User: The target is bacterial UDP-glucose 4-epimerase: MNLAVTGGAGFLGYHICKRLSDKFSKIVIIDIAEINKEEYPGNCTFFKVDVRDRQKLKSVLKEVDFVIHSAAALPLWKKKDIFDTNIEGTKNVLTAAEDNGIKRVIFVSSTAVYGVPEKHPIYEDDPLIGVGPYGESKIIAEKICEEFRQKEMCVPIVRPKTFIGTGRLGVFQELSMRM
The starting nanobody, numbered sequentially, is: QVQLQESGGGLVQAGGSLRLSCAASGGTSSINSMAWFRQAPGKAREFAAGINWKDGSTDYEDSVKGRFTISRDNAKNTMYLQMNSLKPEDTAVYYCAASLIYLQYWPYWLYAMDYWGKGTQVTVSS

Predicted starting complex, target first:
């Protein structure tokens, strides 16, 4: 079975590929950022594709059985680009998956749905601040995921806790349970 | 449960005016934005105008900007749409909608609506 990971060039995406490489025959990495292929498992194939490009998504998702959608705009991007990437990008991934008969797409949301901290590092007990453009875009993307669930697609939503320390192990355990 | 009731629709001649109202009831303290959408026969439902409930900021679809004015009365939990210089192309069912979140970018308001009214018909005759 073949896995696609949008945002696979990012920190979380890289670790998803490393942890899941032995569970899949092939991992398709979809990102706008280049990768150093030597740092990735040997069964990874990279496509430089923006999730805003629906037609290219449809093409690279051929023969893919599972999707982890972790691509997102960075919080410091322009508001339009944050919304287009996180909302339209999510719709494009789900639509391209539907067009290819893919039945399972895991959406990686964020605890930023309660507010986006501007400072790093983030500790587990830090207060969440109000909803910003990044958090708003993730809330709307989750609503789109809910619409696709009505179309017989399994769309689990995970909200990684962006805390320094042990919190990062929880997202991989949750992803494994949802697969 | 939030309920939305539209009123004020009807038949009007081109160049005329109508004022739509949408009264919200049932748990309305959680509403952060409200909007009017419209659906012409055989077409998709589209955003027309929106207002953020607490600060009064507004958004408009380009084809209605300058002709339509959205407003609110927070004491009555009521949103209004003043429609001026009406054209036959404005003929549609107009839906009131409400969202639990503050919305900043109108192309995505459709996806964010949590509650919908049943709609009110507006017919603009030539």
């Amino acid at each position: 079975m073949n896995l696609a990971v949008t945002g696979g060039a990012g920190f979380l995406g890289y670790h998803i590929c490393k942890r899941l490489s032995d569970k899949f025959s092939k991992i398709v990495i979809i990102d706008i950022a280049e990768i150093n292929k030597e740092e990735y498992p040997g069964n990874c194939t990279f496509f430089k594709v923006d999730v805003r490009d629906r037609q290219k998504l449809k093409s690279v998702l051929k023969e893919v059985d599972f999707v982890i959608h972790s691509a997102a705009a960075l919080p410091l991007w322009k508001k339009k680009d944050i919304f287009d990437t996180n909302i339209e990008g999510t719709k494009n991934v789900l639509t391209a998956a539907e067009d290819n008969g893919i039945k399972r797409v895991i959406f990686v949301s964020s605890t930023a749905v309660y507010g986006v901290p501007e400072k790093h590092p983030i500790y587990e007990d830090d207060p969440l601040i109000g909803v910003g453009p990044y958090g708003e875009s993730k809330i709307i993307a989750e609503k789109i995921c809910e619409e696709f669930r009505q179309k017989e697609m399994c769309v689990p939503i995970v909200r990684p806790k962006t805390f320094i320390g042990t919190g990062r192990l929880g997202v991989f355990q949750e992803l494994s349970m949802r697969m | 449960q939030v309920q939305l009731q539209e009123s004020g629709g009807g038949l009007v001649q081109a160049g005329g005016s109508l004022r739509l109202s949408c009264a919200a009831s049932g748990g309305t303290s959680s509403i952060n934005s409200m909007a009017w959408f419209r659906q012409a026969p055989g077409k998709a439902r589209e955003f027309a105008a929106g207002i953020n409930w607490k600060d009064g900021s507004t958004d408009y679809e380009d084809s209605v900007k300058g002709r339509f004015t959205i407003s609110r009365d927070n004491a009555k939990n009521t949103m209004y749409l003043q429609m001026n210089s009406l054209k036959p192309e404005d003929t549609a069912v107009y839906y009131c909608a409400a969202s639990l979140i503050y919305l900043q970018y109108w192309p995505y308001w459709l996806y964010a609506m949590d509650y919908w009214g049943k709609g009110t018909q507006v017919t603009v005759s030539s």

Expert: All structures and binding effects here are computed, so experiments might show something different.

User: What do the binder mutations L103→R and Y108→N do?

Expert: L103 grazes target E136 and I140, while Y108 rests on target F83 and I87 and hydrogen-bonds to D84. The mutant is predicted to bind worse than the start. It has no reliable pose, but losing the aromatic ring may contribute.

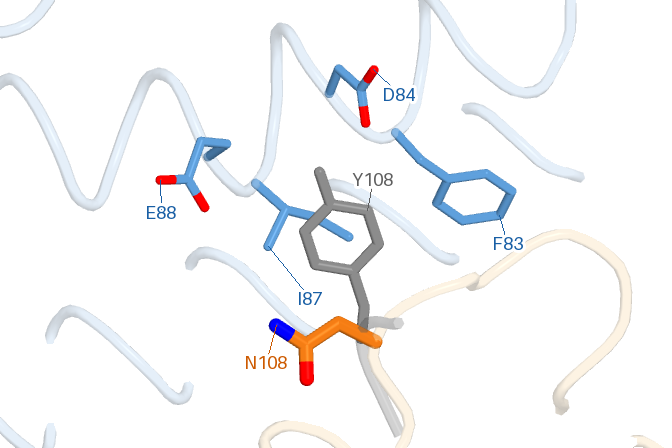
Binder Y108→N on the earlier pose, with the old side chain gray, the new one orange, and target F83, D84, I87 and E88 blue. In every panel, a dashed line is a polar contact in that particular model; a bond that most other predictions lack is treated as absent in the text.

User: What about Y102→I, Y105→W and Y111→R?

Expert: Y102 brushes target E136, and Y105 leans on target F83. Y111 lies against target I87, I140, I144 and K91, hydrogen-bonding to that lysine. Predicted binding is worse, with no clear placement. Arginine may be unwelcome beside a lysine and several isoleucines.

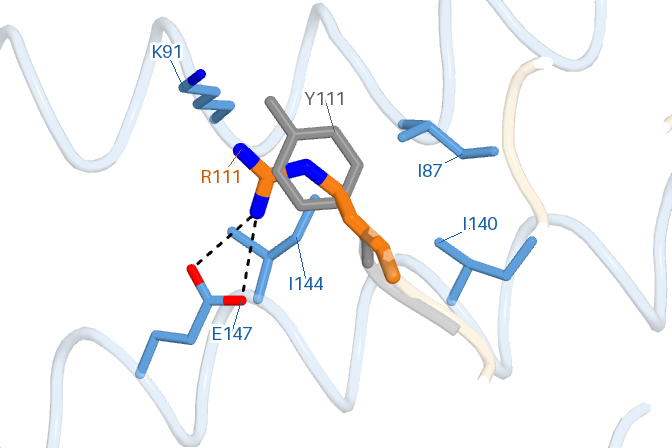
Binder Y111→R near target I87, K91, I140 and I144.

User: And Y108→S with Y111→F?

Expert: Both tyrosines touch target I87, and they hydrogen-bond to target D84 and K91, respectively. The pair is predicted to be damaging. The new geometry is uncertain, though serine probably cannot cover the surface a ring does.

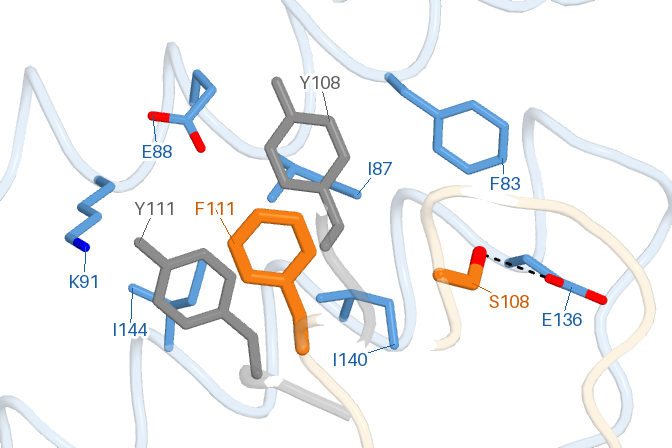
Binder Y108→S and Y111→F near target F83, I87, K91 and I144.

User: How do Q104→Y and Y108→F fare?

Expert: Q104 makes backbone and side-chain hydrogen bonds to target E136, and Y108 bonds to target D84. This mutant is predicted to bind worse, so the start remains the running best. No dependable pose emerges, but bonding to both acids may suffer.

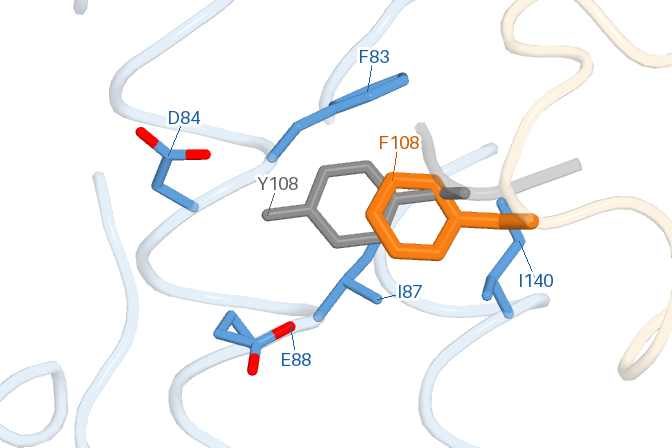
Binder Y108→F beside target F83, D84 and I87.

User: What happens with S33→T, I101→F and Q104→T?

Expert: S33, in CDR1, has no lasting target contact. In CDR3, I101 touches target I139 and Q104 bonds to target E136. The mutant is predicted to bind far better and becomes the running best.

F101 spans target L128, I139 and K143, while T104 hydrogen-bonds to both target E136 and K79. Binder T33 has no steady partner, and Y111 loses its packing against target I87 and I140. Broader coverage at 101 and added bonds at 104 could both help, but their effects cannot be separated.

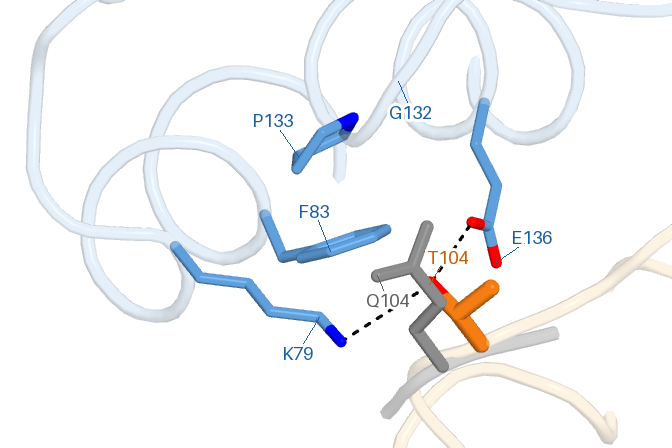
Binder Q104→T near target K79, F83 and E136.

User: From there, what about F101→I, Y111→F and A112→L?

Expert: F101 covers target L128, I139 and K143, Y111 bonds to target K91 and touches I144, and A112 sits on target I140. The combination is predicted to be very damaging.

I101 now meets target I129, F111 meets target I140, and L112 contacts target E136, I139 and I140. Binder Y108 stops packing against target D84 and E88, suggesting that the loop shifts, perhaps to accommodate leucine.

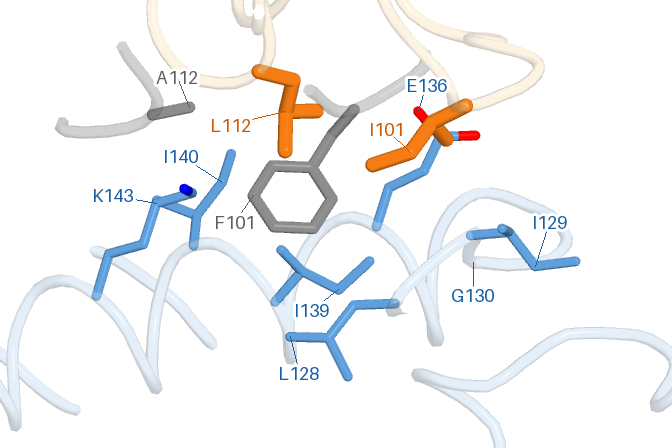
Binder F101→I and A112→L near target L128, I129, I139 and I140.

User: And Y111→I with A112→Q?

Expert: Y111 engages target K91 and I144, and A112 touches target I140. Binding is predicted to be far worse, and the pose is unresolved. Isoleucine lacks tyrosine's hydroxyl, and glutamine may be too large for the alanine's place.

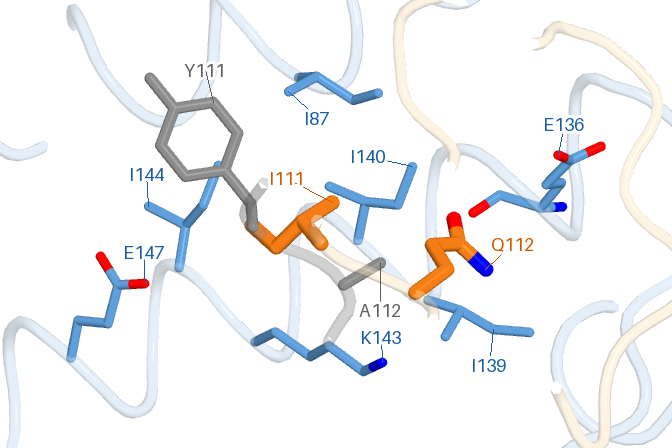
Binder Y111→I and A112→Q near target I140, K143 and I144.

User: What do N52→R and L103→F do?

Expert: N52, in CDR2, has no stable target contact, while L103 rests against target E136. Together the mutations are predicted to be advantageous, and both join the running best.

F103 reaches target I139 and I140 as well as E136, although binder T104 loses its backbone bond to target K79. The ring plausibly buries more hydrophobic surface. R52 finds no steady partner, so contacts do not explain any part it plays.

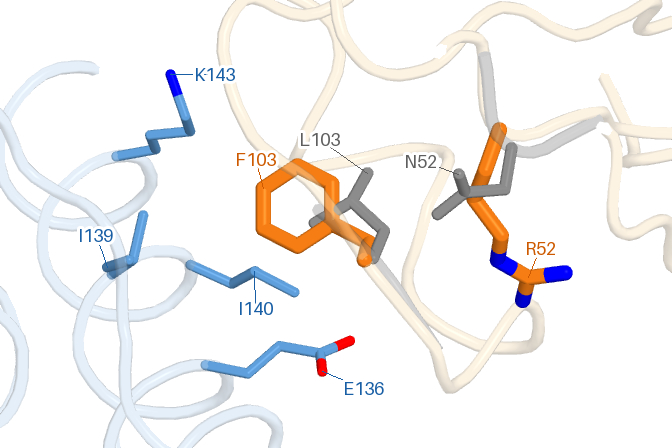
Binder L103→F and N52→R, with target E136, I139 and I140.

User: How about T104→E and A112→F?

Expert: T104 hydrogen-bonds to target E136, and A112 lies against target I140. The mutant is predicted to bind much worse. It cannot be placed reliably, but glutamate could repel the target's acid, and phenylalanine could crowd the helix.

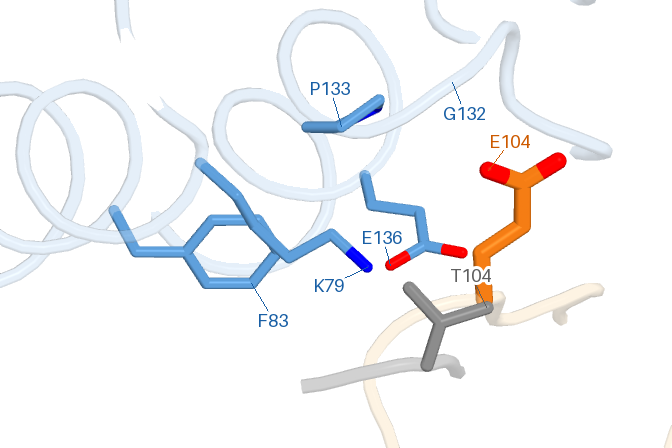
Binder T104→E near target K79, P133 and E136.

User: What follows from S99→D and F101→V?

Expert: S99 makes no consistent contact, and F101 covers target L128, I139 and K143. This pair is predicted to bind better and is carried forward in the running best.

D99 forms a salt bridge with target K143, and binder A112 gains a backbone hydrogen bond to the same lysine. V101 touches only target I139. The polar gains may outweigh the lost packing, or the smaller valine may make the lysine more accessible.

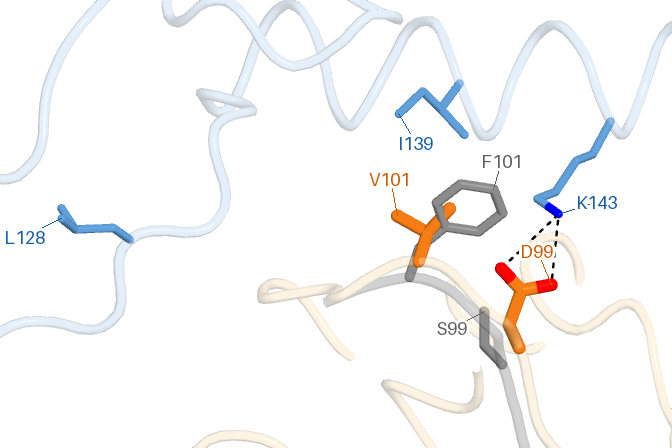
Binder S99→D and F101→V with target L128, I139 and K143.

User: And D99→Y with Y111→P?

Expert: D99 pairs with target K143, while Y111 lies against target K91 and I144. The prediction is far worse binding, without a trustworthy pose. Tyrosine cannot keep the salt bridge, and proline may distort the loop.

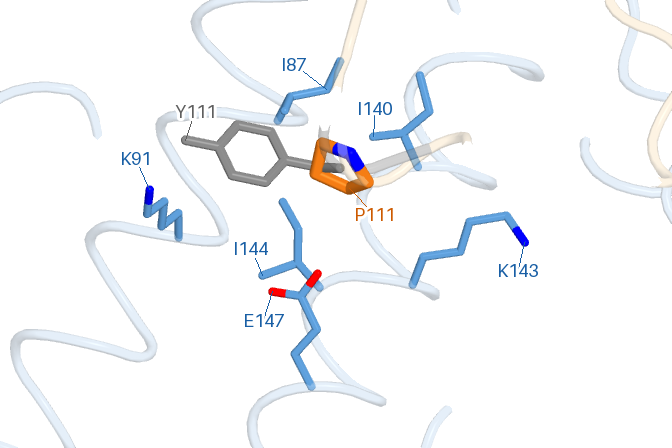
Binder Y111→P near target K91, I140 and I144.

User: What about T104→N and Y108→R?

Expert: T104 bonds to target E136. Y108 nestles among target F83, D84, I87 and E88, hydrogen-bonding to D84. These mutations are predicted to be highly damaging. New contacts are uncertain. Despite the nearby acids, arginine may replace the ring poorly, and asparagine may not match threonine's bonding geometry.

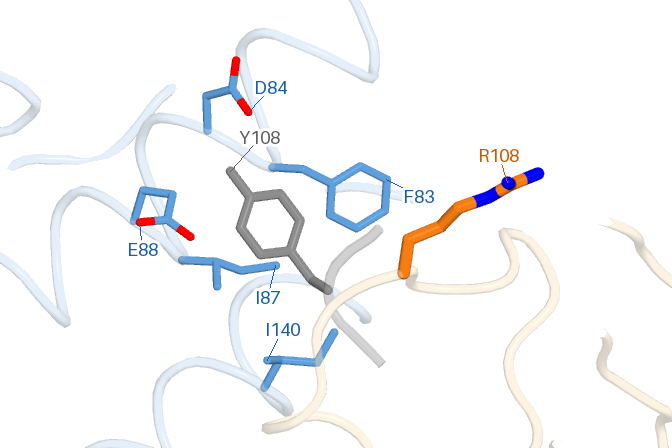
Binder Y108→R among target F83, D84, I87 and E88.

User: How do D99→Q and Y105→Q fare?

Expert: D99 bridges to target K143. Y105 touches target K79 and F83 and makes a backbone hydrogen bond to E136. Much worse binding is predicted. No clear pose emerges, but losing both a charge pair and aromatic packing is a plausible cause.

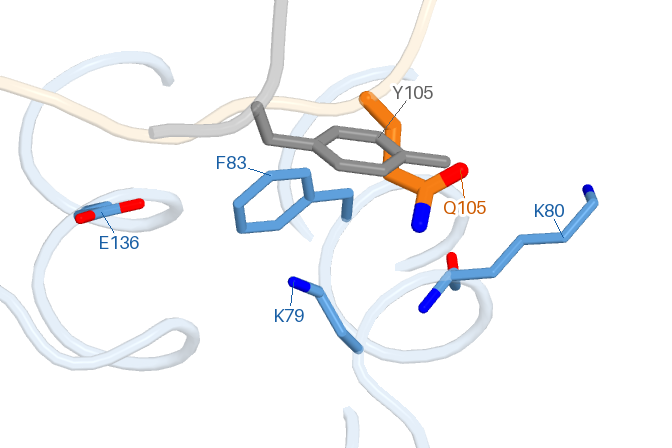
Binder Y105→Q near target K79, F83 and E136.

User: What do Y102→R, F103→M and T104→G do?

Expert: Y102 skims target I129, F103 covers target E136, I139 and I140, and T104 bonds to that same glutamate. The trio is predicted to bind far worse. Its placement is uncertain, though glycine removes a bonding hydroxyl and may loosen the loop, while methionine may cover less than a ring.

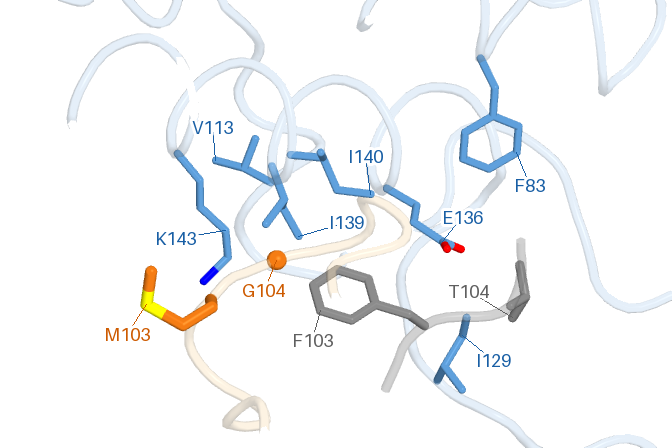
Binder F103→M and T104→G on the earlier pose, with target E136, I139 and I140.

User: And D99→Y with Y108→N?

Expert: D99 pairs with target K143, and Y108 contacts target F83, D84, I87 and E88. This is predicted to be severely damaging. With no dependable structure, the loss of charge and aromatic surface is only a likely explanation.

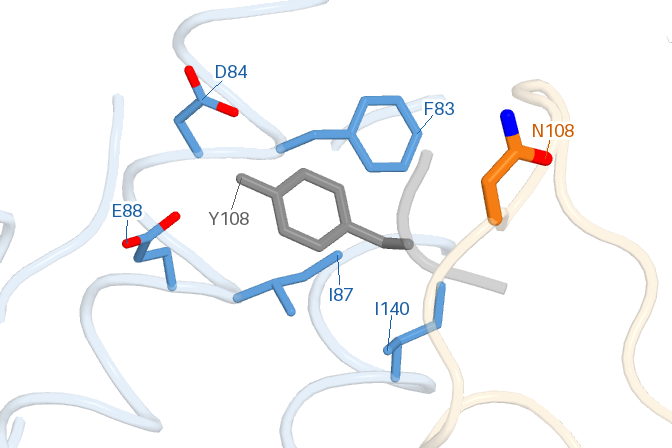
Binder Y108→N on the earlier pose, near target F83, D84, I87 and E88.

User: What about Y102→L and Y105→E?

Expert: Y102 lightly touches target I129, while Y105 rests on target K79 and F83 and has a backbone bond to E136. The mutant is predicted to bind far worse. Its pose is unclear, but glutamate probably replaces the ring's packing poorly and may repel target E136.

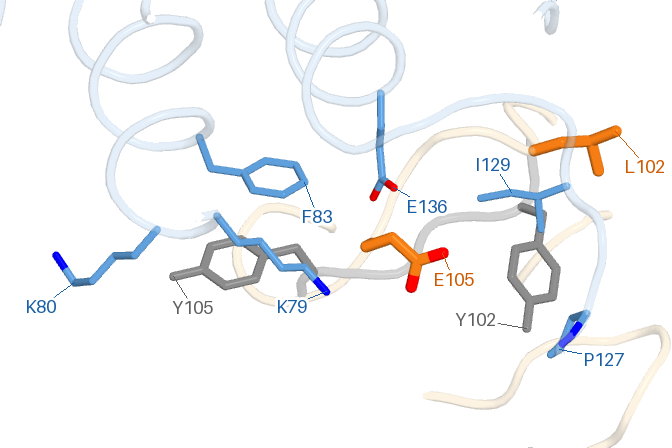
Binder Y102→L and Y105→E on the earlier pose, with target K79, F83, I129 and E136.

User: Which design is best overall?

Expert: It carries S33→T, N52→R, S99→D, I101→V, L103→F and Q104→T, and is predicted to bind far better than the start, with a confidently modelled interface. Its sequence is: QVQLQESGGGLVQAGGSLRLSCAASGGTSSINTMAWFRQAPGKAREFAAGIRWKDGSTDYEDSVKGRFTISRDNAKNTMYLQMNSLKPEDTAVYYCAADLVYFTYWPYWLYAMDYWGKGTQVTVSS

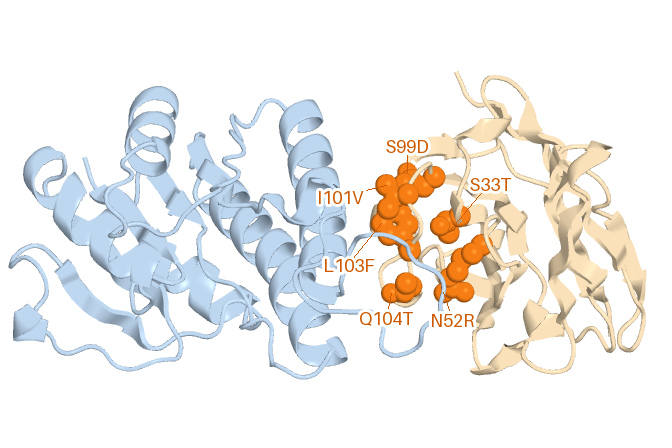
The final complex, with the target pale blue, the binder pale orange and the changed side chains as orange spheres.

User: What does this target want from a binder?

Expert: The predictions favor a CDR3 that covers hydrophobic helix surfaces and bonds to the charged residues around them. On the binder, that means aromatic rings: F103 on target I139 and I140, Y105 on target F83, Y108 on target F83 and I87 with a bond to D84, and Y111 on target K91 and I144.

They also favor acids at binder 99 and 114 to pair with target K143, a compact hydrogen-bonding threonine at 104 for target E136, a hydrophobic residue at 101 against target I139, and a small alanine at 112 against target I140.

They argue against replacing the binder's tyrosines at 105, 108 and 111, enlarging 112, removing the charge at 99, or putting an acid or glycine at 104. Since every mutant combines mutations, these single-position preferences remain inferences.